# Tuning a nanobody against a halobacterial helix-turn-helix protein

The target is an IclR-type helix-turn-helix domain-containing protein from Halobacteria, and the sequence here may be just one domain of it.

Target sequence: MKDVERAILRLLADSELSLTPNNIAKNTGYSNGYIRRECNRLADLGALEKDAEGSNPFYTITEEGKTYLKGNIDSLESIR

Starting nanobody: QVQLVESGGGLVQAGGSLRLSCAASRSLSSYRIVGWYRQAPGKQRELVADIFGSGSTIYADSVKGRFTIARDNAKNTAYLQMNSLKPEDTAVYYCNAWRVQGGIVELWGQGTQVTVSS

Folding the sequences together gives this model.
């Protein structure tokens, strides 16, 4: 698990809110562009659910995302 | 600088209980996430439980129903109550805290050994 993935998933596990990439970037300190790319990638892998509302979609952690967060932090990178 | 100090580890028989404590040298109220990780010899460190500022929690599947995380901001302490302990729970347990303020500041404790004998 990359540091940015852990940051996104652990942040979104709090209260299970839907957050935009801008909200996630502000809270984690990563750039907006990096967060957008990583959120899209995590959604493609099923770890996040993307709710596309205009140009700034909301992301929510899935049960698969929680399983990834709970597991070995290097497992997803090893599979890729 | 804030320091995290774990205590309450030790040797216990299978089926027993332990309560781990994580004392912070300064206020924990600014830390959005407080959690426990564990590492057995030759294995990677794994998440055991997180408690969030909202009061919501997550648990590793292997400990759900047996372990309970709590935080007491008035005492600057987080707890891990471990019940129905199994030999596979044997590990060094680490307290972890995240302060989220324009970025992540992460703190780790030194760890406390938990050994569960059959």
């Amino acid at each position: 698990m990359k540091d940015v993935e852990r940051a996104i998933l652990r942040l979104l596990a709090d209260s299970e809110l839907s957050l935009t990439p801008n909200n996630i970037a502000k809270n984690t300190g990563y750039s907006n562009g990096y967060i957008r790319r990583e959120c899209n990638r995590l959604a493609d892998l099923g770890a996040l659910e993307k709710d596309a509302e205009g140009s700034n979609p909301f992301y929510t952690i899935t049960e698969e995302g929680k399983t990834y967060l709970k597991g070995n932090i290097d497992s997803l990178e090893s599979i890729r | 600088q804030v320091q995290l100090v774990e205590s309450g580890g030790g040797l216990v028989q299978a089926g027993g209980s332990l309560r781990l404590s994580c004392a912070a040298s300064r206020s924990l109220s600014s830390y959005r996430i407080v959690g426990w990780y564990r590492q057995a010899p030759g294995k990677q460190r794994e998440l055991v439980a997180d408690i969030f500022g909202s009061g919501s929690t997550i648990y590793a599947d292997s400990v759900k129903g047996r372990f309970t995380i709590a935080r007491d901001n008035a005492k600057n302490t987080a707890y891990l109550q471990m019940n129905s302990l199994k030999p596979e729970d044997t590990a060094v347990y680490y307290c972890n805290a995240w302060r989220v303020q324009g970025g992540i500041v992460e703190l780790w404790g030194q760890g406390t050994q938990v050994t569960v004998s059959s």

The site spans the target's helical stretch from Arg6 to Asp14, a helix end and loop from Lys26 to Tyr30, and the region around Leu69 to Asp74. Numbering is sequential along each chain, not an antibody scheme. All structures and binding effects here are model predictions, so experiments could disagree.

Each design modifies the incumbent, meaning the best nanobody so far, and is compared with it. Swaps are always in the nanobody, and target residues are labelled as such.

## 1. Position 32

With arginine 32 to histidine in CDR1, affinity will probably decrease. Arg32 rests against target Leu11, whereas the variant cannot be placed reliably. Histidine is shorter and mostly uncharged, so lost reach or charge may be responsible. The starting nanobody remains the incumbent.

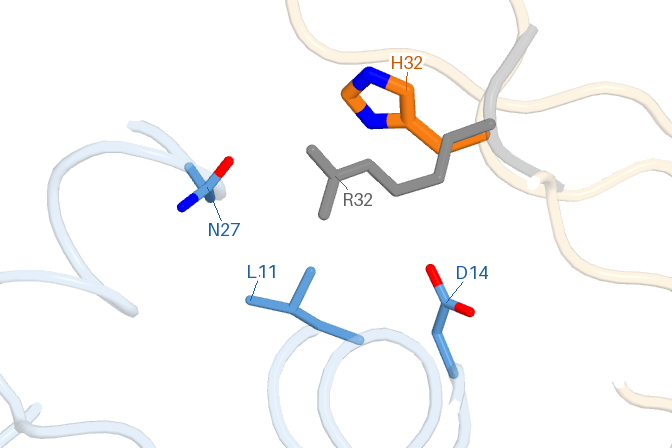
Arginine 32 to histidine, laid onto the earlier pose near target Leu11, Asp14 and Asn27, with the old side chain gray, the new one orange and target residues blue. The close-ups each come from a single predicted structure, whose polar contacts are dashed; the text counts only contacts that most of the models share.

## 2. Position 103

The glycine 103 to histidine swap in CDR3 is predicted to help binding greatly, making this the new incumbent. Gly103 only grazes target residues 26 to 29, while His103 forms a backbone-to-backbone hydrogen bond with target Asn27.

Elsewhere, Arg32 and Ile33 gain contact with target Asp14, and framework Arg45 pairs backbones with target Ile73. Tyr37 loses its packing against target Arg10, and Ser54 and Ser56 lose hydrogen bonds to target Asp14 and Ser15, respectively. Since the new bond at 103 uses the backbone, the benefit may come from restraining a flexible loop more than from histidine's ring.

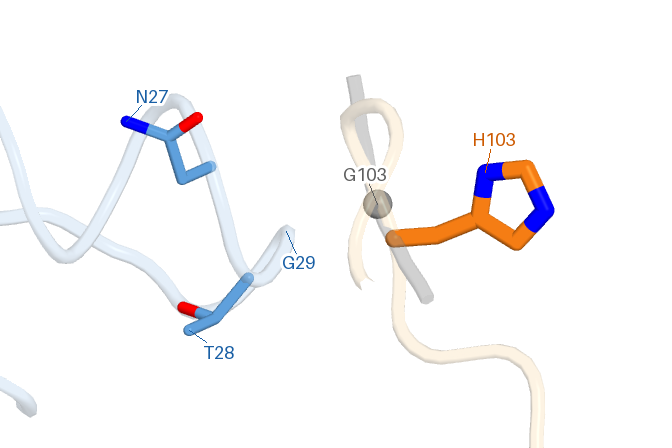
Glycine 103 to histidine beside target Asn27, Thr28 and Gly29.

## 3. Position 104

The isoleucine 104 to valine variant, altered in CDR3, is expected to bind about as well as the incumbent. Ile104 touches target Ala7 and Thr28. Valine gives up Ala7 but keeps Thr28 and pairs backbones with it, while Ser54 loses a hydrogen bond to target Glu16. A slightly smaller branched hydrophobe seems sufficient, but the swap is not carried forward.

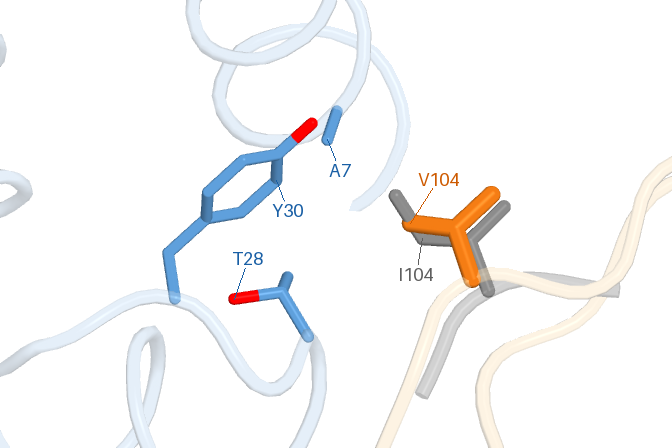
Isoleucine 104 to valine among target Ala7, Thr28 and Tyr30.

## 4. Position 104

Following isoleucine 104 to asparagine, the complex shows severely impaired predicted binding. No dependable pose emerges to replace isoleucine's contacts with target Ala7 and Thr28. Asparagine is similar in size but polar, which suggests that this spot needs a greasy surface. Ile104 stays.

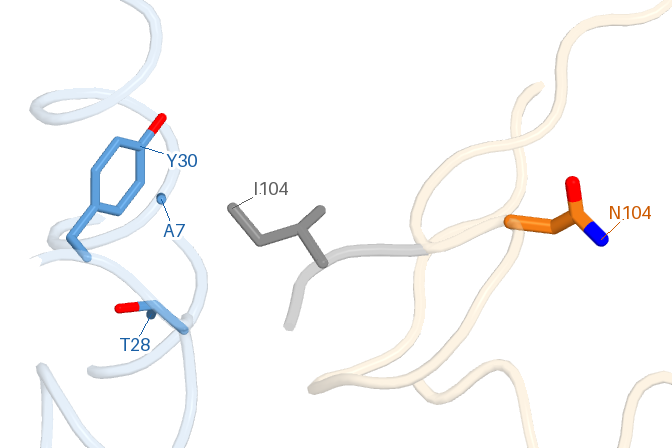
Isoleucine 104 to asparagine, overlaid on the earlier pose with target Ala7, Thr28 and Tyr30.

## 5. Position 33

With isoleucine 33 to alanine in CDR1, affinity will probably fall sharply. Ile33 lies against target Arg10 and Asp14, and the variant's placement is uncertain. Even charged residues have nonpolar stems to lean on, and a lone methyl group is probably too small to cover them. The incumbent stands.

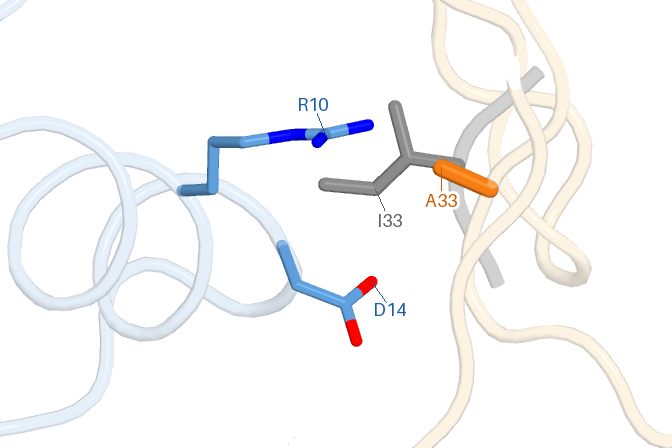
Isoleucine 33 to alanine next to target Arg10 and Asp14.

## 6. Position 56

The serine 56 to histidine swap in CDR2 is predicted to hurt binding badly and is dropped. Ser56 only brushes target Glu16, and the variant has no trustworthy pose. So faint a contact does not explain the loss, though a ring might crowd the interface or disturb the loop.

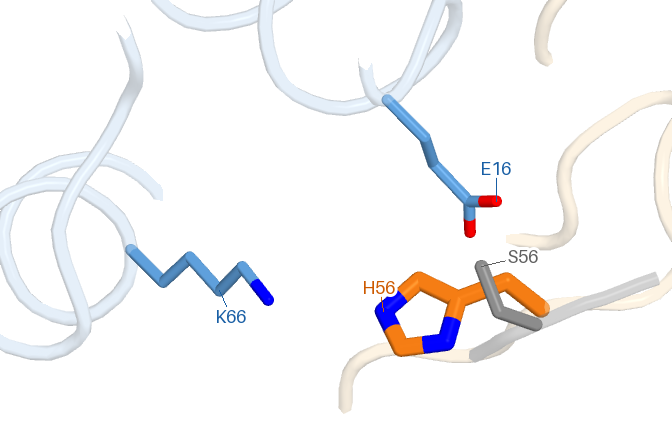
Serine 56 to histidine, set onto the earlier pose near target Glu16 and Lys66.

## 7. Positions 33, 58 and 104

The variant combining isoleucine 33 to valine, isoleucine 58 to leucine and isoleucine 104 to tyrosine falls far short of the incumbent in predicted binding, so it is discarded. Val33 keeps target Arg10 and Asp14, and Leu58 in CDR2 adds target Lys70 to its Leu69 contact.

Tyr104 trades packing against target Ala7 and Thr28 for a backbone bond with target Asn27. Gly102 loses its backbone bonds to target Asn27 and Gly29, and Ser54 its bond to target Glu16. The bulky tyrosine may displace CDR3, although this design cannot isolate it.

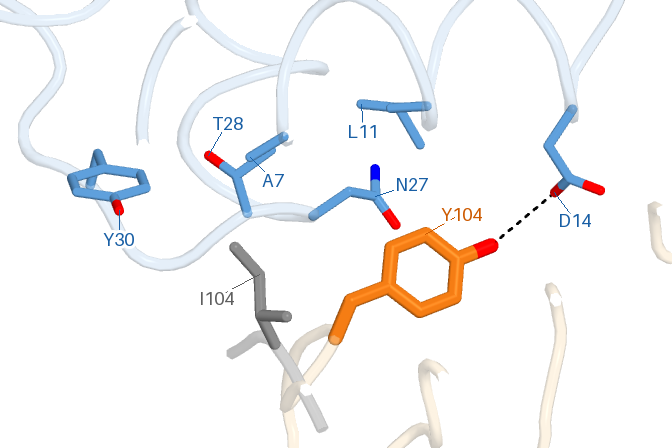
Isoleucine 104 to tyrosine amid target Ala7, Leu11, Asp14, Asn27, Thr28 and Tyr30.

## 8. Positions 54, 100 and 106

Following serine 54 to asparagine, valine 100 to alanine and glutamate 106 to aspartate, the complex shows improved predicted binding. This becomes the incumbent.

In CDR2, Ser54 hydrogen-bonds to target Glu16. Asn54 keeps that bond, adds others to target Ala13 and Asp14, including their backbone, and nestles against Asp14 and Glu16. Its amide can both donate and accept hydrogen bonds, which suits a helix end.

In CDR3, Ala100 keeps target Thr28 but releases Asn27, and Asp106 preserves the salt bridge to target Arg6. Asn96 gains a bond to target Arg6 and Gln101 a backbone bond to target Asn27, while Gly102 loses target Gly29 and Ile104 loses target Ala7. Asn54 is a plausible contributor, but the credit belongs to the set.

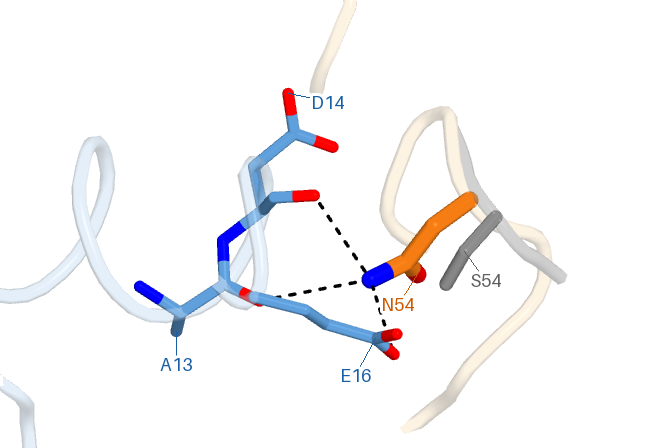
Serine 54 to asparagine beside target Ala13, Asp14 and Glu16.

## 9. Positions 54, 98 and 104

With asparagine 54 to serine, tryptophan 98 to phenylalanine and isoleucine 104 to proline, affinity will probably drop steeply. No convincing pose is found. Serine undoes the amide's contacts, and phenylalanine offers less surface than CDR3's Trp98 spreads over target Ala7, Arg10 and Leu11. Ile104 by now touches target Thr28 and Tyr30 and pairs backbones with Thr28, a bond proline cannot donate. Any of these could matter, and none is kept.

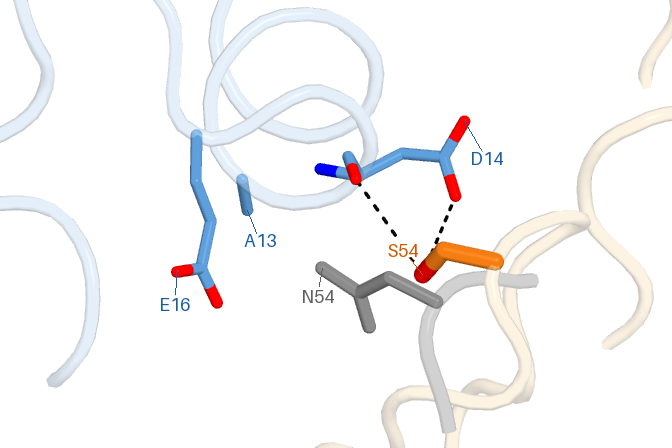
Asparagine 54 to serine near target Ala13, Asp14 and Glu16.

## 10. Positions 32, 52 and 53

Together, arginine 32 to lysine, phenylalanine 52 to tyrosine and glycine 53 to phenylalanine are predicted to hurt binding heavily. All three originals converge on target Asp14: Arg32 through a salt bridge, Gly53 through its backbone, and Phe52 by covering it along with target Ala13. The variant has no reliable placement. Extra bulk in this part of CDR2 may be the problem, but the swaps cannot be separated. The incumbent holds.

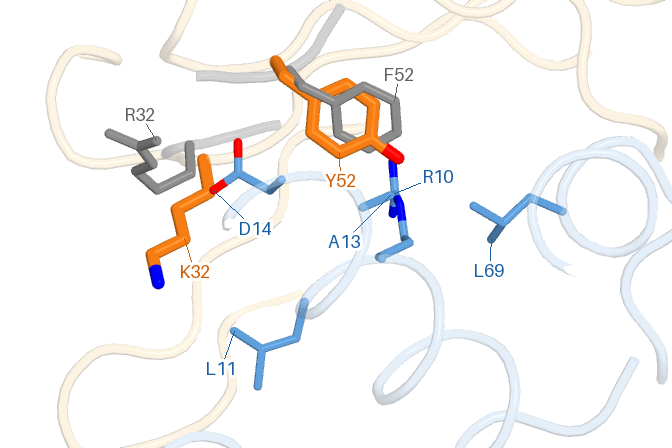
Phenylalanine 52 to tyrosine and arginine 32 to lysine, laid onto the earlier pose by target Arg10, Leu11, Ala13, Asp14 and Leu69.

## 11. Position 33

The isoleucine 33 to valine variant roughly matches the incumbent in modelled binding. Valine keeps target Arg10 but loses Asp14. Meanwhile Tyr37 and Phe52 gain contacts with target Arg10, and Ile58 reaches target Lys66. Unlike alanine, valine apparently retains enough bulk for its neighbours to compensate. With no clear gain, Ile33 stays.

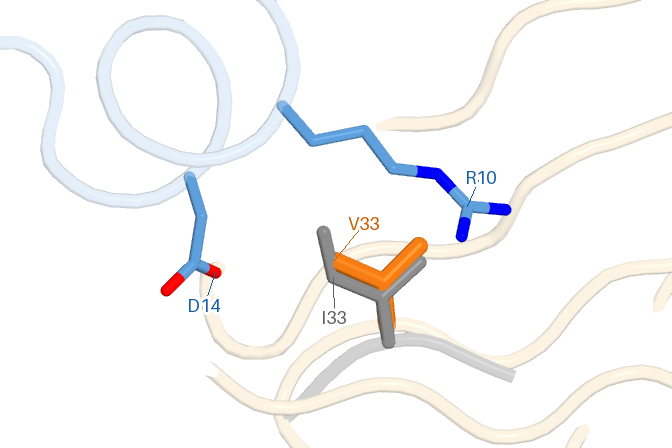
Isoleucine 33 to valine alongside target Arg10 and Asp14.

## 12. Positions 54, 96 and 100

Following asparagine 54 to lysine, asparagine 96 to glutamate and alanine 100 to threonine, the complex shows much weaker predicted binding. Lys54 replaces the amide's network with a salt bridge to target Glu16. Glu96 turns hydrogen bonds with target Arg6 and Arg10 into salt bridges, and Thr100 shifts from target Thr28 to Leu11.

Pairing opposite charges looks attractive, but it may not repay the lost backbone bonds or the cost of stripping water from those charges. All three swaps are left behind.

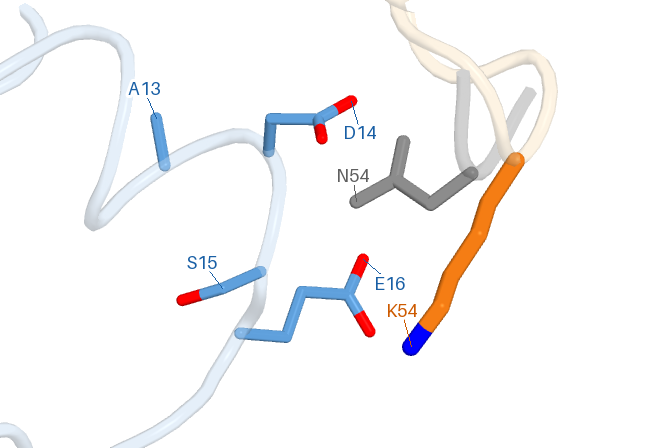
Asparagine 54 to lysine facing target Ala13, Asp14, Ser15 and Glu16.

## 13. Position 104

With isoleucine 104 to serine, affinity will probably decrease greatly. Serine still touches target Thr28 and hydrogen-bonds to its backbone, but the backbone-to-backbone pairing and the contact with target Tyr30 disappear. Asn54 also loses its packing against target Asp14. As with asparagine here, a polar group seems a poor substitute for hydrophobic contact. Ile104 is retained.

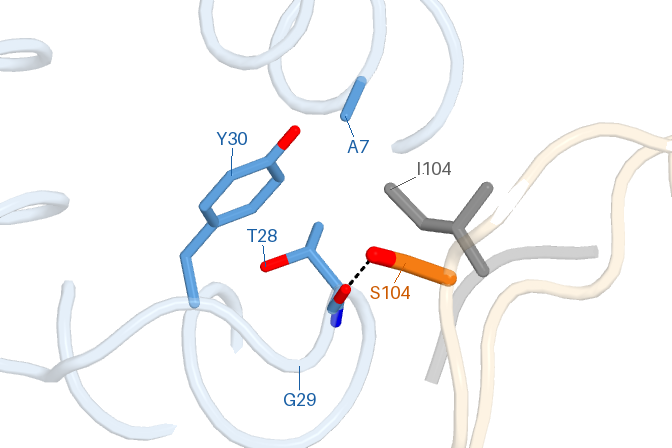
Isoleucine 104 to serine near target Ala7, Thr28, Gly29 and Tyr30.

## 14. Positions 52, 104 and 106

Combining phenylalanine 52 to leucine, isoleucine 104 to valine and aspartate 106 to glycine is predicted to damage binding severely, and the pose is unresolved. Leucine removes the ring over target Ala13 and Asp14, and glycine removes the salt bridge to target Arg6. Valine at 104 was tolerated in an earlier background, so suspicion falls on the other two. The incumbent is unchanged.

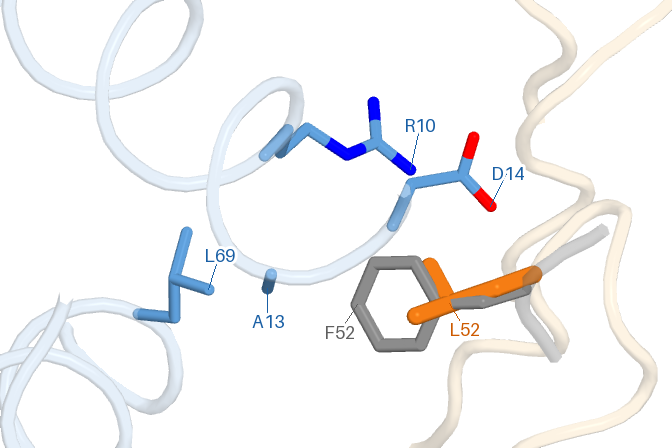
Phenylalanine 52 to leucine, superimposed on the earlier pose with target Arg10, Ala13, Asp14 and Leu69.

## 15. Positions 33, 98 and 106

The variant with isoleucine 33 to valine, tryptophan 98 to asparagine and aspartate 106 to leucine is expected to bind far less well than the incumbent, and is set aside. It yields no credible pose. Val33 alone was neutral, so the likelier causes are losing tryptophan's broad contact with target Ala7, Arg10 and Leu11, losing the acid facing target Arg6, or both.

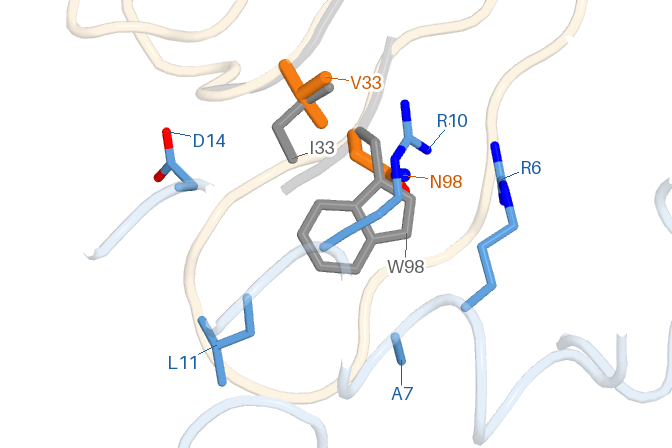
Tryptophan 98 to asparagine and isoleucine 33 to valine, placed on the earlier pose with target Arg6, Ala7, Arg10, Leu11 and Asp14.

## 16. Positions 33, 50 and 102

Following isoleucine 33 to asparagine, aspartate 50 to tyrosine and glycine 102 to alanine, the complex shows greatly impaired predicted binding, with no settled pose. Target Arg10 stands to lose both Ile33's hydrophobic cover and its salt bridge with Asp50 in CDR2. Alanine might also strain CDR3 where Gly102 pairs backbones with target Asn27. The blame cannot be apportioned, and the incumbent stays.

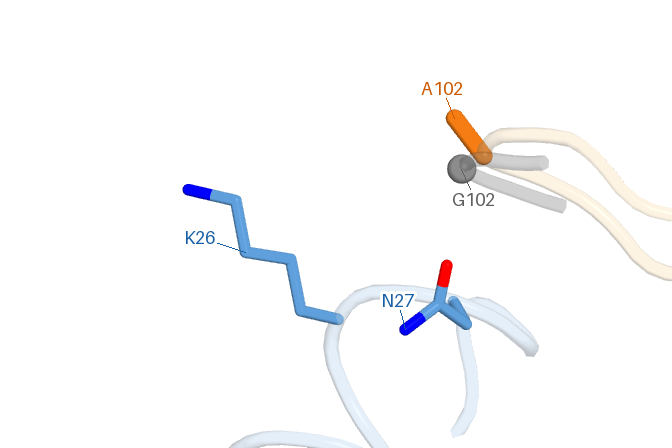
Glycine 102 to alanine, overlaid on the earlier pose beside target Lys26 and Asn27.

## 17. Position 106

With aspartate 106 to threonine, affinity will probably fall a long way. The variant cannot be positioned with confidence. Threonine is polar and similar in size but cannot form Asp106's salt bridge with target Arg6, suggesting that the charge itself matters. Asp106 stays.

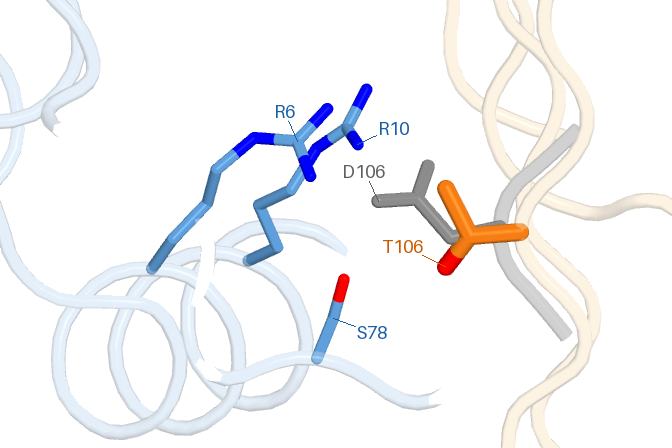
Aspartate 106 to threonine, laid onto the earlier pose near target Arg6, Arg10 and Ser78.

## 18. Position 106

The aspartate 106 to arginine swap is predicted to hurt binding severely and is not kept. The variant has no dependable pose, and a positive charge now replaces the partner of target Arg6. Repulsion may add to the damage, though the threonine result suggests that losing the acid is enough.

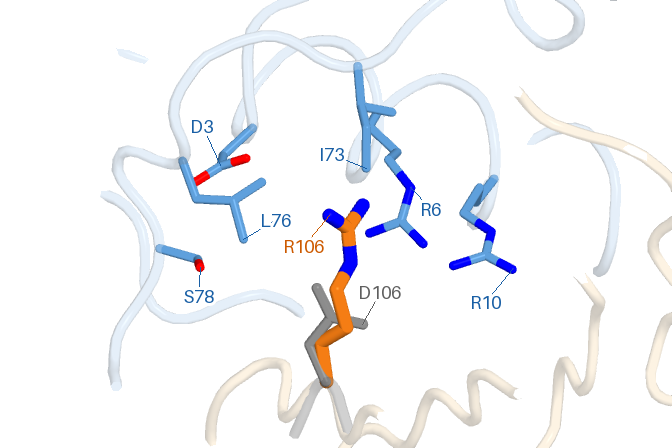
Aspartate 106 to arginine, set onto the earlier pose among target Asp3, Arg6, Arg10, Ile73, Leu76 and Ser78.

## The resulting nanobody

Design 8 is the best overall, carrying His103 from design 2 plus Asn54, Ala100 and Asp106. It is predicted to bind far better than the start, with a confidently modelled interface.

Final sequence: QVQLVESGGGLVQAGGSLRLSCAASRSLSSYRIVGWYRQAPGKQRELVADIFGNGSTIYADSVKGRFTIARDNAKNTAYLQMNSLKPEDTAVYYCNAWRAQGHIVDLWGQGTQVTVSS

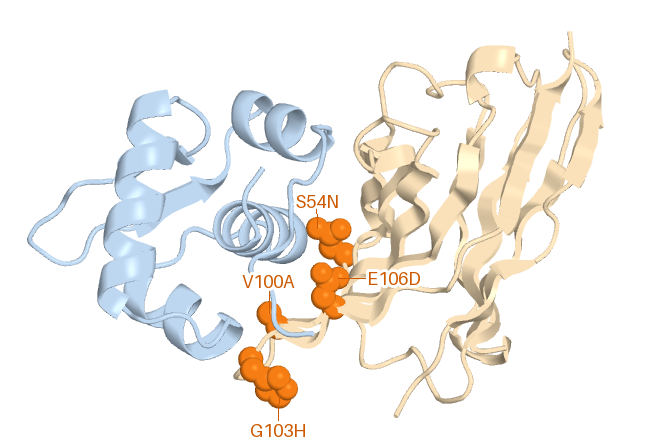
The whole final complex, with the target pale blue, the nanobody pale orange and side chains that differ from the start as orange spheres.

## What this target wants

The predictions favor an acid at nanobody position 106, facing target Arg6, and branched hydrophobes at 33 and 104, where valine roughly matches isoleucine. They also favor histidine over glycine at 103, in a CDR3 that pairs backbones with target Asn27 and Thr28. Around target Asp14, they prefer arginine to histidine at 32 and serine to histidine at 56.

Asn54, Phe52, Gly53, Asp50, Asn96 and Trp98 supply much of the remaining modelled contact with the target's first helix, though they were only varied in combinations. Framework Tyr37, Gln44, Arg45, Leu47, Asp61 and Trp108 meet target residues 70 to 74 and were never varied.

The predictions argue against polar residues at 104, alanine at 33, and removing or reversing the charge at 106. Added bulk in CDR2 deserves caution, as does trading a fitted hydrogen-bond network for new salt bridges.